# Reading the interface between a minibinder and a RES domain protein

The target is a RES domain-containing protein from Nostocales, possibly a single domain of it. Its binding site spans a long N-terminal helix, neighboring strands and the loops around them. The binder is a 94-residue miniprotein with four helices.

Target sequence: MFDELFNNFQNFIISKAQEVLKELEKPLIIPEAAEPFVVIRRFTIADSTITKGGIRTLGETWEVEAYENNTQRFLTNSNDPLRNVILFEVPEPDVQECVLACQFNAKALNTEKSIAVSLGLRRPTESGTMRRTSWGTGVSPTENFHPHKVRAYFKKEANAATIQIGVQFESSGILEIRDIELLQAPVKAQS

Starting binder: SRTRRAADEVVRRIERVIDDGGAPSAADIAAALREVSESSTPADRGILYLLFLRVIELLHEVAKRTGSRDPRRARVEEGVGAVLEQMAEYNARL

The predicted pose of the binder on its target:
């Protein structure tokens, strides 16, 4: 009896694990935008609203660097298992929904892996924790700056969101980024 | 019990990583689950299965909140594997 109960429980856990893997096959959907996009914010060097260690300015360019840390694990009270550096925070737009976009020029240095630039929405939960929904685009190692664009979907909820433009590292590396703009467009009406 | 307290602590630490916009590594998940399971007794089997389930649920929440090219997606996939591997190791000890 107890063995049958735990076999059923184990099978339920395996089933839930399979649901997670299936969720990963279909990333969050961004609805079609009613173009054109409108620039709602252009960022300048003076607009650095969040500065953490590893952010520098070089002329018109932000240089974001992550060094390889020693083992910083949550078992040893480590606090950064995925380096997430927030460059800018912007209040949510005053609309019921829209497609957001962040466009920029960037290159990645001193890394064999792409460095992700993310466009995210951070909201408090009712328990006082924070929830972040985000989309990203990878910046590959190159000698030259290349244009990139990442889109996100905003829908108004009871708790206000903060738009975050961030950089996510899986290893050490340098992102050089410039010409950063935040844009929005309405969601295209379906017909 | 002490095992339930340890399991709750693992959940809280994973929740804090997720709240900070990250995702736990597969290695950290494996180490945390192994520590709880190795210090447990056979009477704690229900607590361990609830812990495995809860970690899967937390990883699912991350998957639901990530779009294309979010590096947390690779960590979620590897983390699911780590939970299933630790559950298999725990069952082999019973």
């Amino acid at each position: 009896m107890f063995d049958e109960l735990f076999n059923n429980f184990q099978n339920f856990i395996i089933s839930k694990a399979q649901e997670v893997l299936k969720e990963l096959e279909k990333p969050l959907i961004i609805p079609e935008a009613a173009e054109p996009f409108v620039v709602i914010r252009r960022f300048t060097i003076a607009d650095s609203t969040i500065t953490k260690g590893g952010i520098r300015t070089l002329g018109e360019t932000w240089e974001v660097e992550a060094y390889e840390n020693n083992t910083q694990r949550f078992l040893t009270n480590s606090n950064d298992p995925l380096r997430n550096v927030i460059l800018f925070e912007v209040p949510e737009p005053d609309v019921q929904e829209c497609v957001l976009a962040c466009q920029f020029n960037a290159k990645a240095l001193n890394t064999e892996k792409s460095i992700a630039v993310s466009l995210g929405l951070r909201r408090p939960t009712e328990s006082g924790t924070m929830r972040r929904t985000s989309w990203g685009t990878g910046v590959s190692p190159t000698e030259n700056f290349h244009p990139h664009k990442v889109r996100a979907y905003f829908k108004k909820e009871a708790n206000a969101a903060t738009i975050q433009i961030g950089v996510q590292f899986e290893s050490s590396g340098i992102l050089e980024i410039r010409d950063i703009e935040l844009l929005q467009a309405p969601v295209k009406a379906q017909s | 019990s002490r095992t339930r307290r340890a399991a709750d602590e693992v959940v809280r630490r994973i929740e804090r990583v997720i709240d900070d916009g990250g995702a736990p590594s597969a290695a950290d998940i494996a180490a945390a689950l192994r520590e709880v399971s190795e210090s447990s007794t056979p009477a704690d089997r229900g607590i361990l299965y609830l812990l495995f389930l809860r970690v899967i649920e937390l990883l699912h929440e991350v998957a639901k909140r990530t779009g294309s090219r979010d590096p947390r997606r690779a960590r979620v996939e590897e983390g699911v594997g780590a939970v299933l591997e630790q559950m298999a190791e725990y069952n082999a000890r019973l």

All structures and outcomes here are computed, so treat them as plausible predictions that no measurement has checked. Each design modifies the current lead, the best binder up to that point.

## Helices 3 and 4 and the loop between them

With E77R, is predicted binding to the target tightened or loosened? Tightened, by the look of it. In binder helix 4, both glutamate and arginine rest against target Leu24, while binder Arg72 gains a hydrogen bond to the backbone of target Arg132. A positive charge may better suit this end of the target helix, which carries Glu23 and Glu25. This design becomes the current lead.

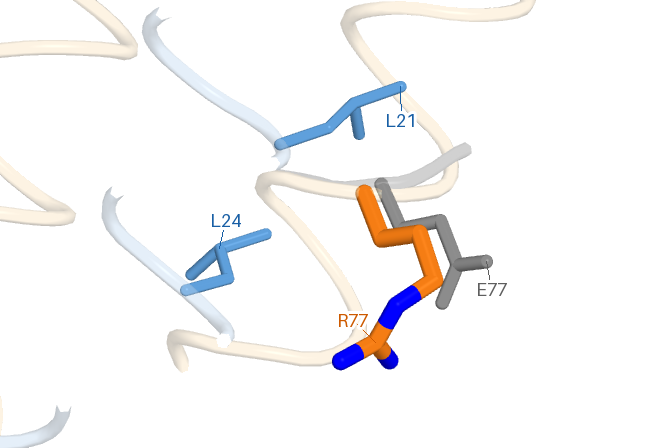
E77R beside target Leu21 and Leu24, with the old side chain gray, the new one orange and target residues blue. Each close-up shows one of several predicted models, with close polar atoms joined by dashes; the text follows the consensus of the predictions, so the two can differ.

Should I expect R69L/R73F to leave binding intact, or change it? Expect a change, much for the worse. In the lead, binder Arg69 touches target Thr137, and binder Arg73 lies against target Leu24 and Pro27, hydrogen bonding to the Leu24 backbone. Phenylalanine cannot supply that bond, but the variant cannot be placed reliably on the target, and neither mutation can be blamed alone.

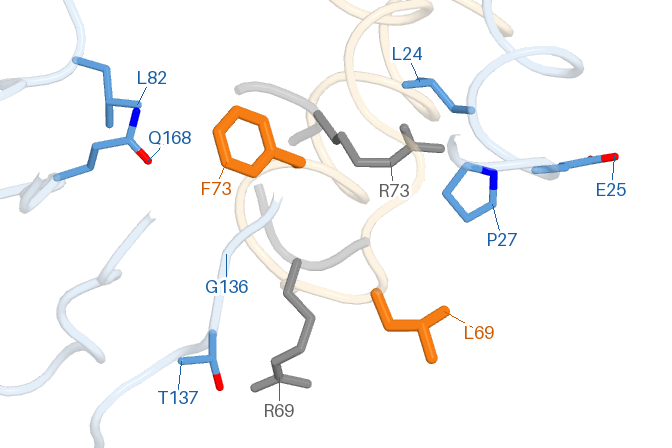
R69L/R73F laid onto the earlier design's pose, near target Leu24, Pro27 and Thr137.

How does D70T stack up against the current lead on predicted binding? Far behind it. Asp70, in the binder's loop, hydrogen bonds to target Ser134, whereas threonine leans on target Trp135. The branched side chain probably offers too little to replace that polar link to the strand.

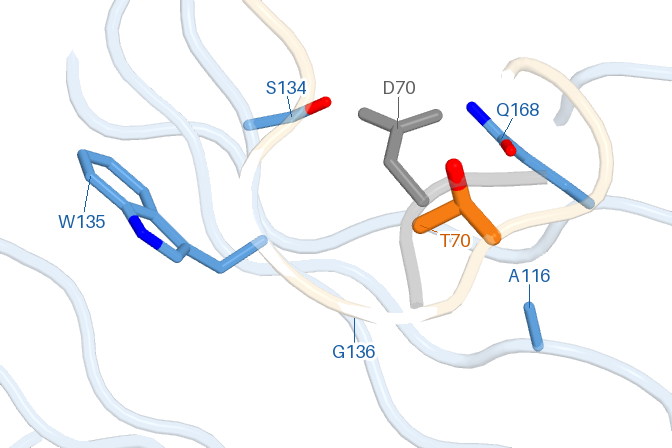
D70T with target Ser134, Trp135 and Gly136.

Is I56Y/L84F predicted to hold the target more tightly? Seemingly not; its grip loosens. In binder helix 3, Tyr56 keeps isoleucine's contacts with target Lys16 and Ala17 and adds Ile13. In helix 4, Phe84 loses leucine's hold on target Ile14 and Ala17. The rings may fit poorly along the target helix, though their effects cannot be separated.

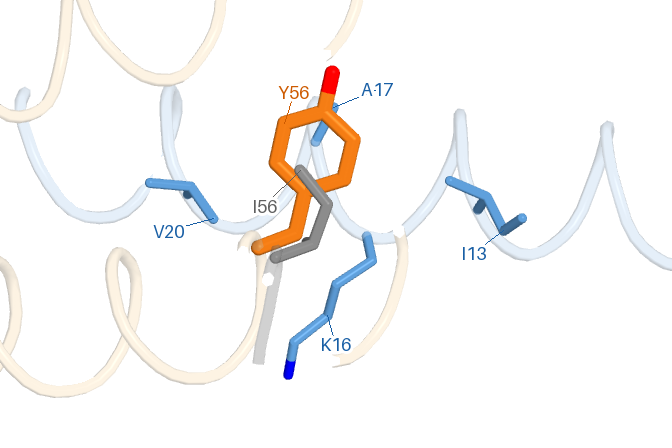
I56Y with target Ile13, Lys16, Ala17 and Val20.

After G67S, does predicted binding go down? Yes, it goes down. Serine preserves the binder loop's backbone hydrogen bond with target Ser134, and also touches target Trp135 and bonds to the Gly136 backbone. However, binder Ser68 and Arg73 lose contact with target Pro27. Glycine's flexibility may matter more here than the added contacts.

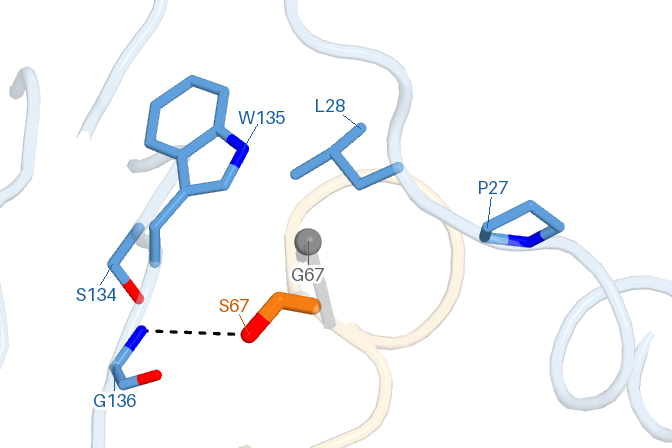
G67S among target Pro27, Ser134, Trp135 and Gly136.

Is R72Y going to bind the target worse? Yes, far worse, by prediction. Binder Arg72, early in helix 4, hydrogen bonds to target Ser134 and the Arg132 backbone, despite the nearby like charge. Tyrosine instead bonds to target Asn84 and touches Gln168, apparently a poor trade.

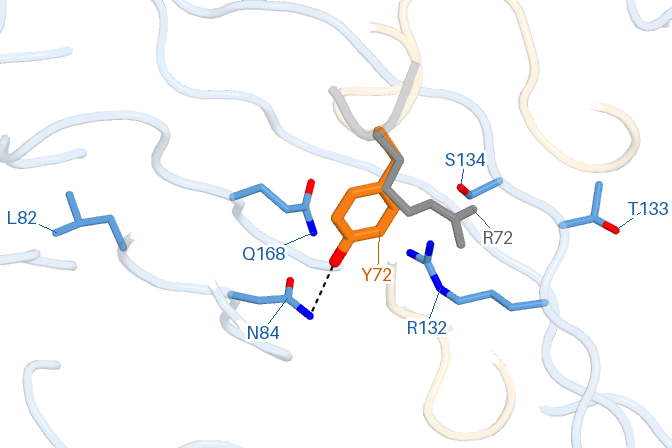
R72Y with target Asn84, Arg132, Ser134 and Gln168.

## Around the target's strands and the end of its helix

With D19N/R75H, is modelled binding tightened or loosened? Loosened, it appears. Asp19, in binder helix 1, contacts target Thr129 and hydrogen bonds with Arg122 and Met130, while asparagine only grazes the latter two. In helix 4, His75 keeps arginine's contact with target Leu82 but loses Pro81. Either loss could contribute.

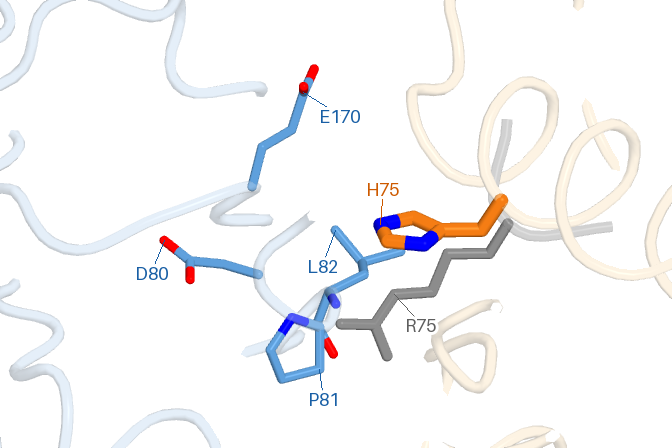
R75H beside target Asp80, Pro81, Leu82 and Glu170.

Should I expect D70N/R77W to leave binding intact? No, the prediction is a large change for the worse. Binder Asn70 retains the hydrogen bond to target Ser134 and adds one to Gln168. Binder Trp77 stays on target Leu24 and also reaches Leu21. These local contacts do not explain the drop, though binder Asp19 and Arg72 lose bonds to the target's backbone.

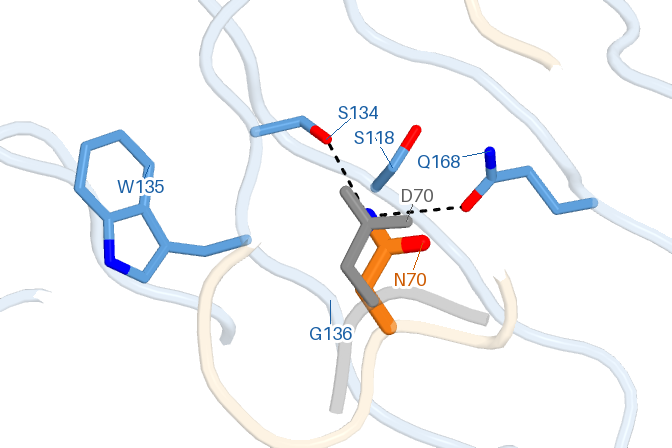
D70N with target Ser134, Trp135 and Gln168.

How does G22M compare with the current lead on predicted binding? It comes out ahead. Glycine, in the loop after binder helix 1, makes no lasting target contact, while methionine lies against target Arg83 and Asn84. Its long, flexible side chain probably covers unused surface. The lead now carries G22M/E77R.

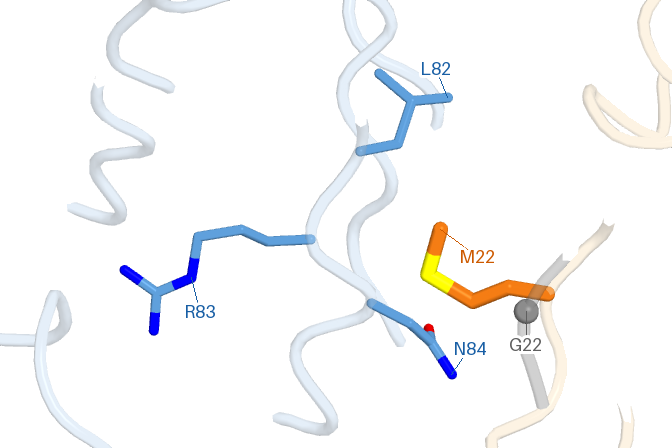
G22M beside target Leu82, Arg83 and Asn84.

Does A63H hold on to the target more tightly? Seemingly not; its modelled grip loosens sharply. Ala63, in binder helix 3, sits against target Glu23 and Leu24. Histidine keeps both contacts and bonds to the Glu23 backbone, but binder His60 loses target Glu19, and binder Asp19 loses contacts too. The ring may be too bulky for this spot.

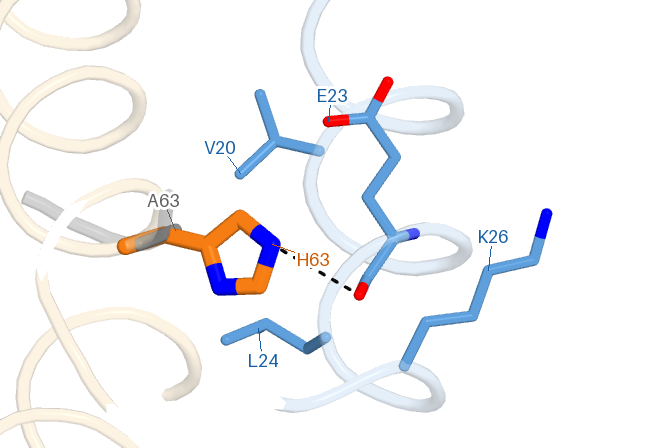
A63H with target Val20, Glu23 and Leu24.

After T66L, does predicted binding fall? Yes, a long way. Thr66, in the loop after binder helix 3, shares a backbone hydrogen bond with target Leu28. Leucine merely brushes target Leu28 and Ser134, and binder Ser68 loses its backbone bond with target Gly136. Threonine may help shape the loop for these bonds.

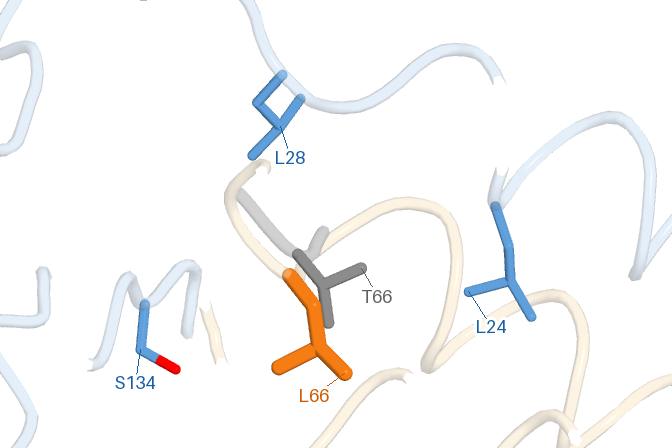
T66L near target Leu24, Leu28 and Ser134.

Is G21T expected to bind the target worse? Yes, much worse. Gly21, just past binder helix 1, only skims target Asn84, Arg132 and Gln168. Threonine engages them more fully, hydrogen bonding to Asn84 and Gln168, yet binder Ser68 and Arg72 lose bonds to the target's backbone. Making room for a side chain here may disturb those neighboring interactions.

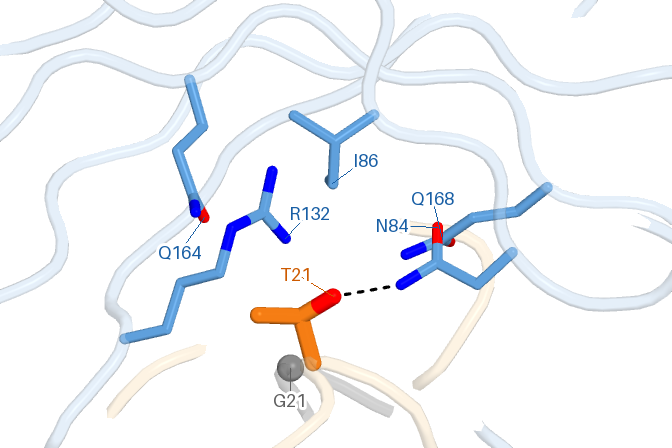
G21T among target Asn84, Arg132 and Gln168.

## Along helix 4

With N91M, is predicted binding tightened or loosened? Seemingly neither. Asn91, near the binder's C-terminus, hydrogen bonds to target Gln10, and methionine simply rests against it. That bond looks replaceable, and the lead keeps asparagine.

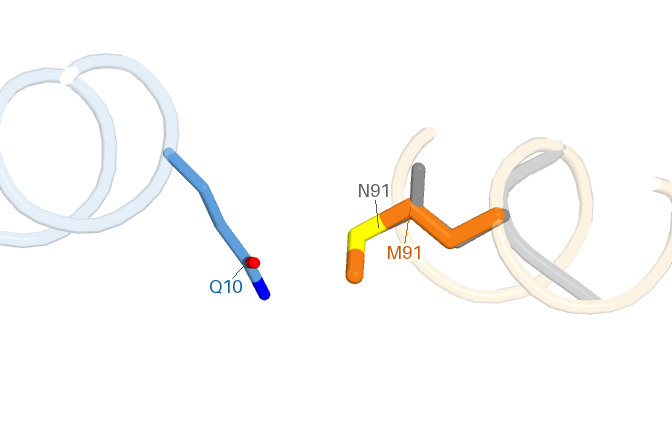
N91M beside target Gln10.

Should I expect N91L to leave binding intact, or change it? Expect it to stay about intact. Leucine also trades the hydrogen bond for packing against target Gln10, and binder Arg45 loses its salt bridge with target Asp3. This edge of the interface seems tolerant. The lead is unchanged.

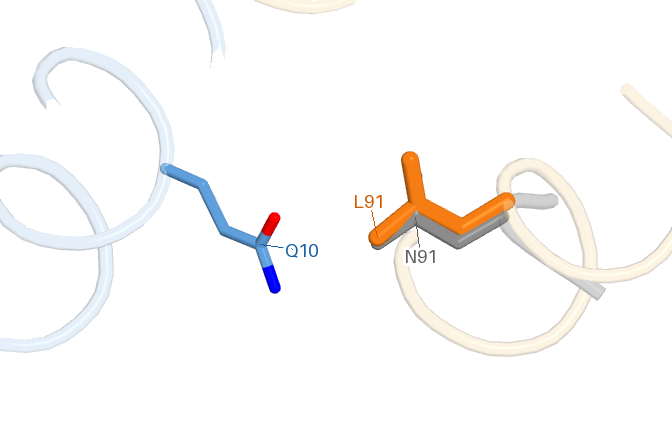
N91L beside target Gln10.

How does R75W/M87S stack up against the current lead on computed binding? Far behind it. Binder Trp75 leaves arginine's partner, target Leu82, for Gln168, Phe169 and Glu170. Binder Ser87 hydrogen bonds to target Gln10 but gives up methionine's contacts with Ile13 and Ile14, and the binder settles in a different position. Added bulk, lost hydrophobic cover or both could be responsible.

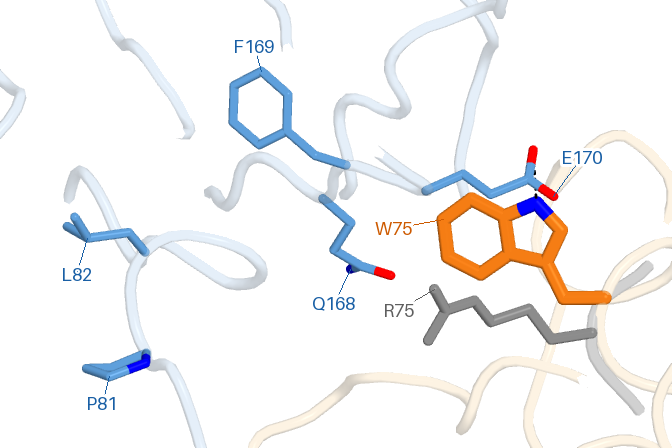
R75W with target Leu82, Gln168, Phe169 and Glu170.

## Helices 1 and 3

Does V17F/R65N hold on to the target more tightly? By prediction, yes. In binder helix 1, Val17 has no stable target contact, whereas phenylalanine reaches target Arg73, Phe74 and Leu82. At the end of helix 3, Asn65 keeps the backbone bond with target Ser134 and removes a positive charge beside target Arg131. Better packing and less repulsion are both plausible, and neither is isolated. Both mutations join the lead.

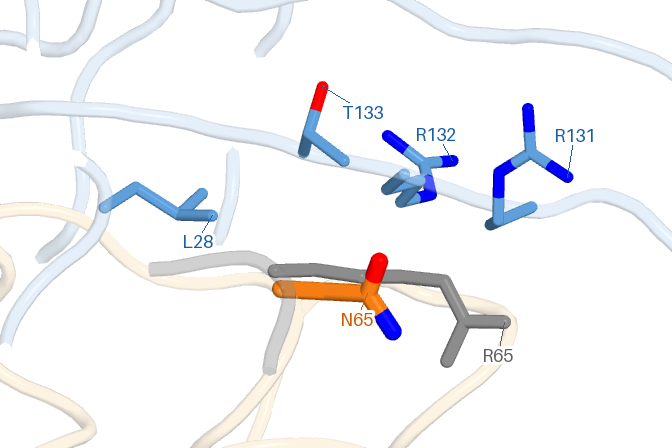
R65N with target Arg131, Arg132 and Thr133.

After H60R, does predicted binding go down? Yes, steeply. His60, in binder helix 3, fits against target Glu19, Val20 and Glu23 and hydrogen bonds to Glu23. Arginine forms salt bridges with both glutamates but comes close to the positive charge of target Lys16. The binder shifts, and its Phe17 loses target Arg73 and Leu82, suggesting that the salt bridges come at the expense of overall fit.

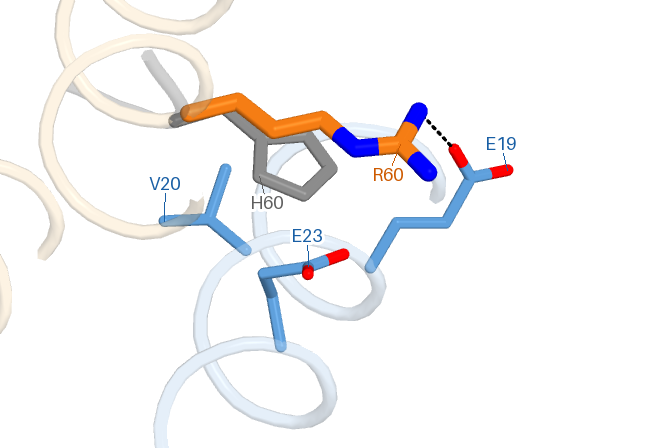
H60R with target Glu19, Val20 and Glu23.

## The whole interface

The best design overall carries V17F/G22M/R65N/E77R. It is predicted to bind far better than the start, with a confidently modelled interface.

Final binder: SRTRRAADEVVRRIERFIDDGMAPSAADIAAALREVSESSTPADRGILYLLFLRVIELLHEVAKNTGSRDPRRARVREGVGAVLEQMAEYNARL

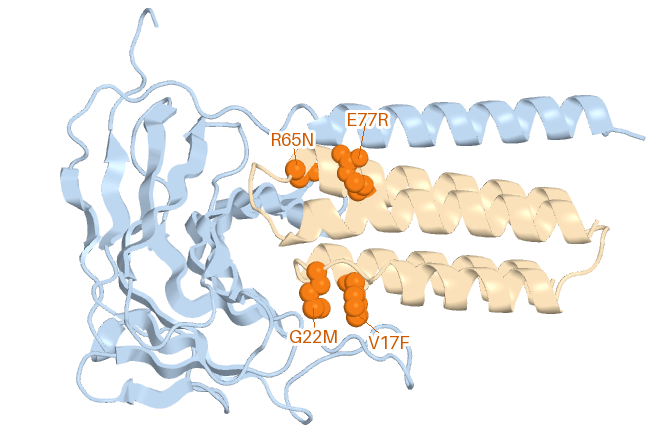
The final complex, with the target pale blue, the binder pale orange and the side chains of V17F/G22M/R65N/E77R as orange spheres.

Along the target helix, the predictions favor a largely hydrophobic binder face built from Tyr49, Leu53, Ile56, Val80, Leu84 and Met87. It is accompanied by histidine at 60, a small alanine at 63 and arginine in preference to glutamate at 77. Position 91 accepts asparagine, methionine or leucine.

At the target's strands, they favor hydrogen bonds to Ser134 from the backbones of binder Asn65 and Gly67 and from Asp70 and Arg72, with Thr66 retained in the loop. Binder Met22 and Phe17, the latter tested only alongside Asn65, extend the packing over target Phe74, Leu82 and Asn84.

The predictions argue against enlarging binder Gly21, Gly67 or Ala63, placing arginine at 60, or giving up the bonds to target Ser134. On this target, weigh each new contact against what it displaces elsewhere.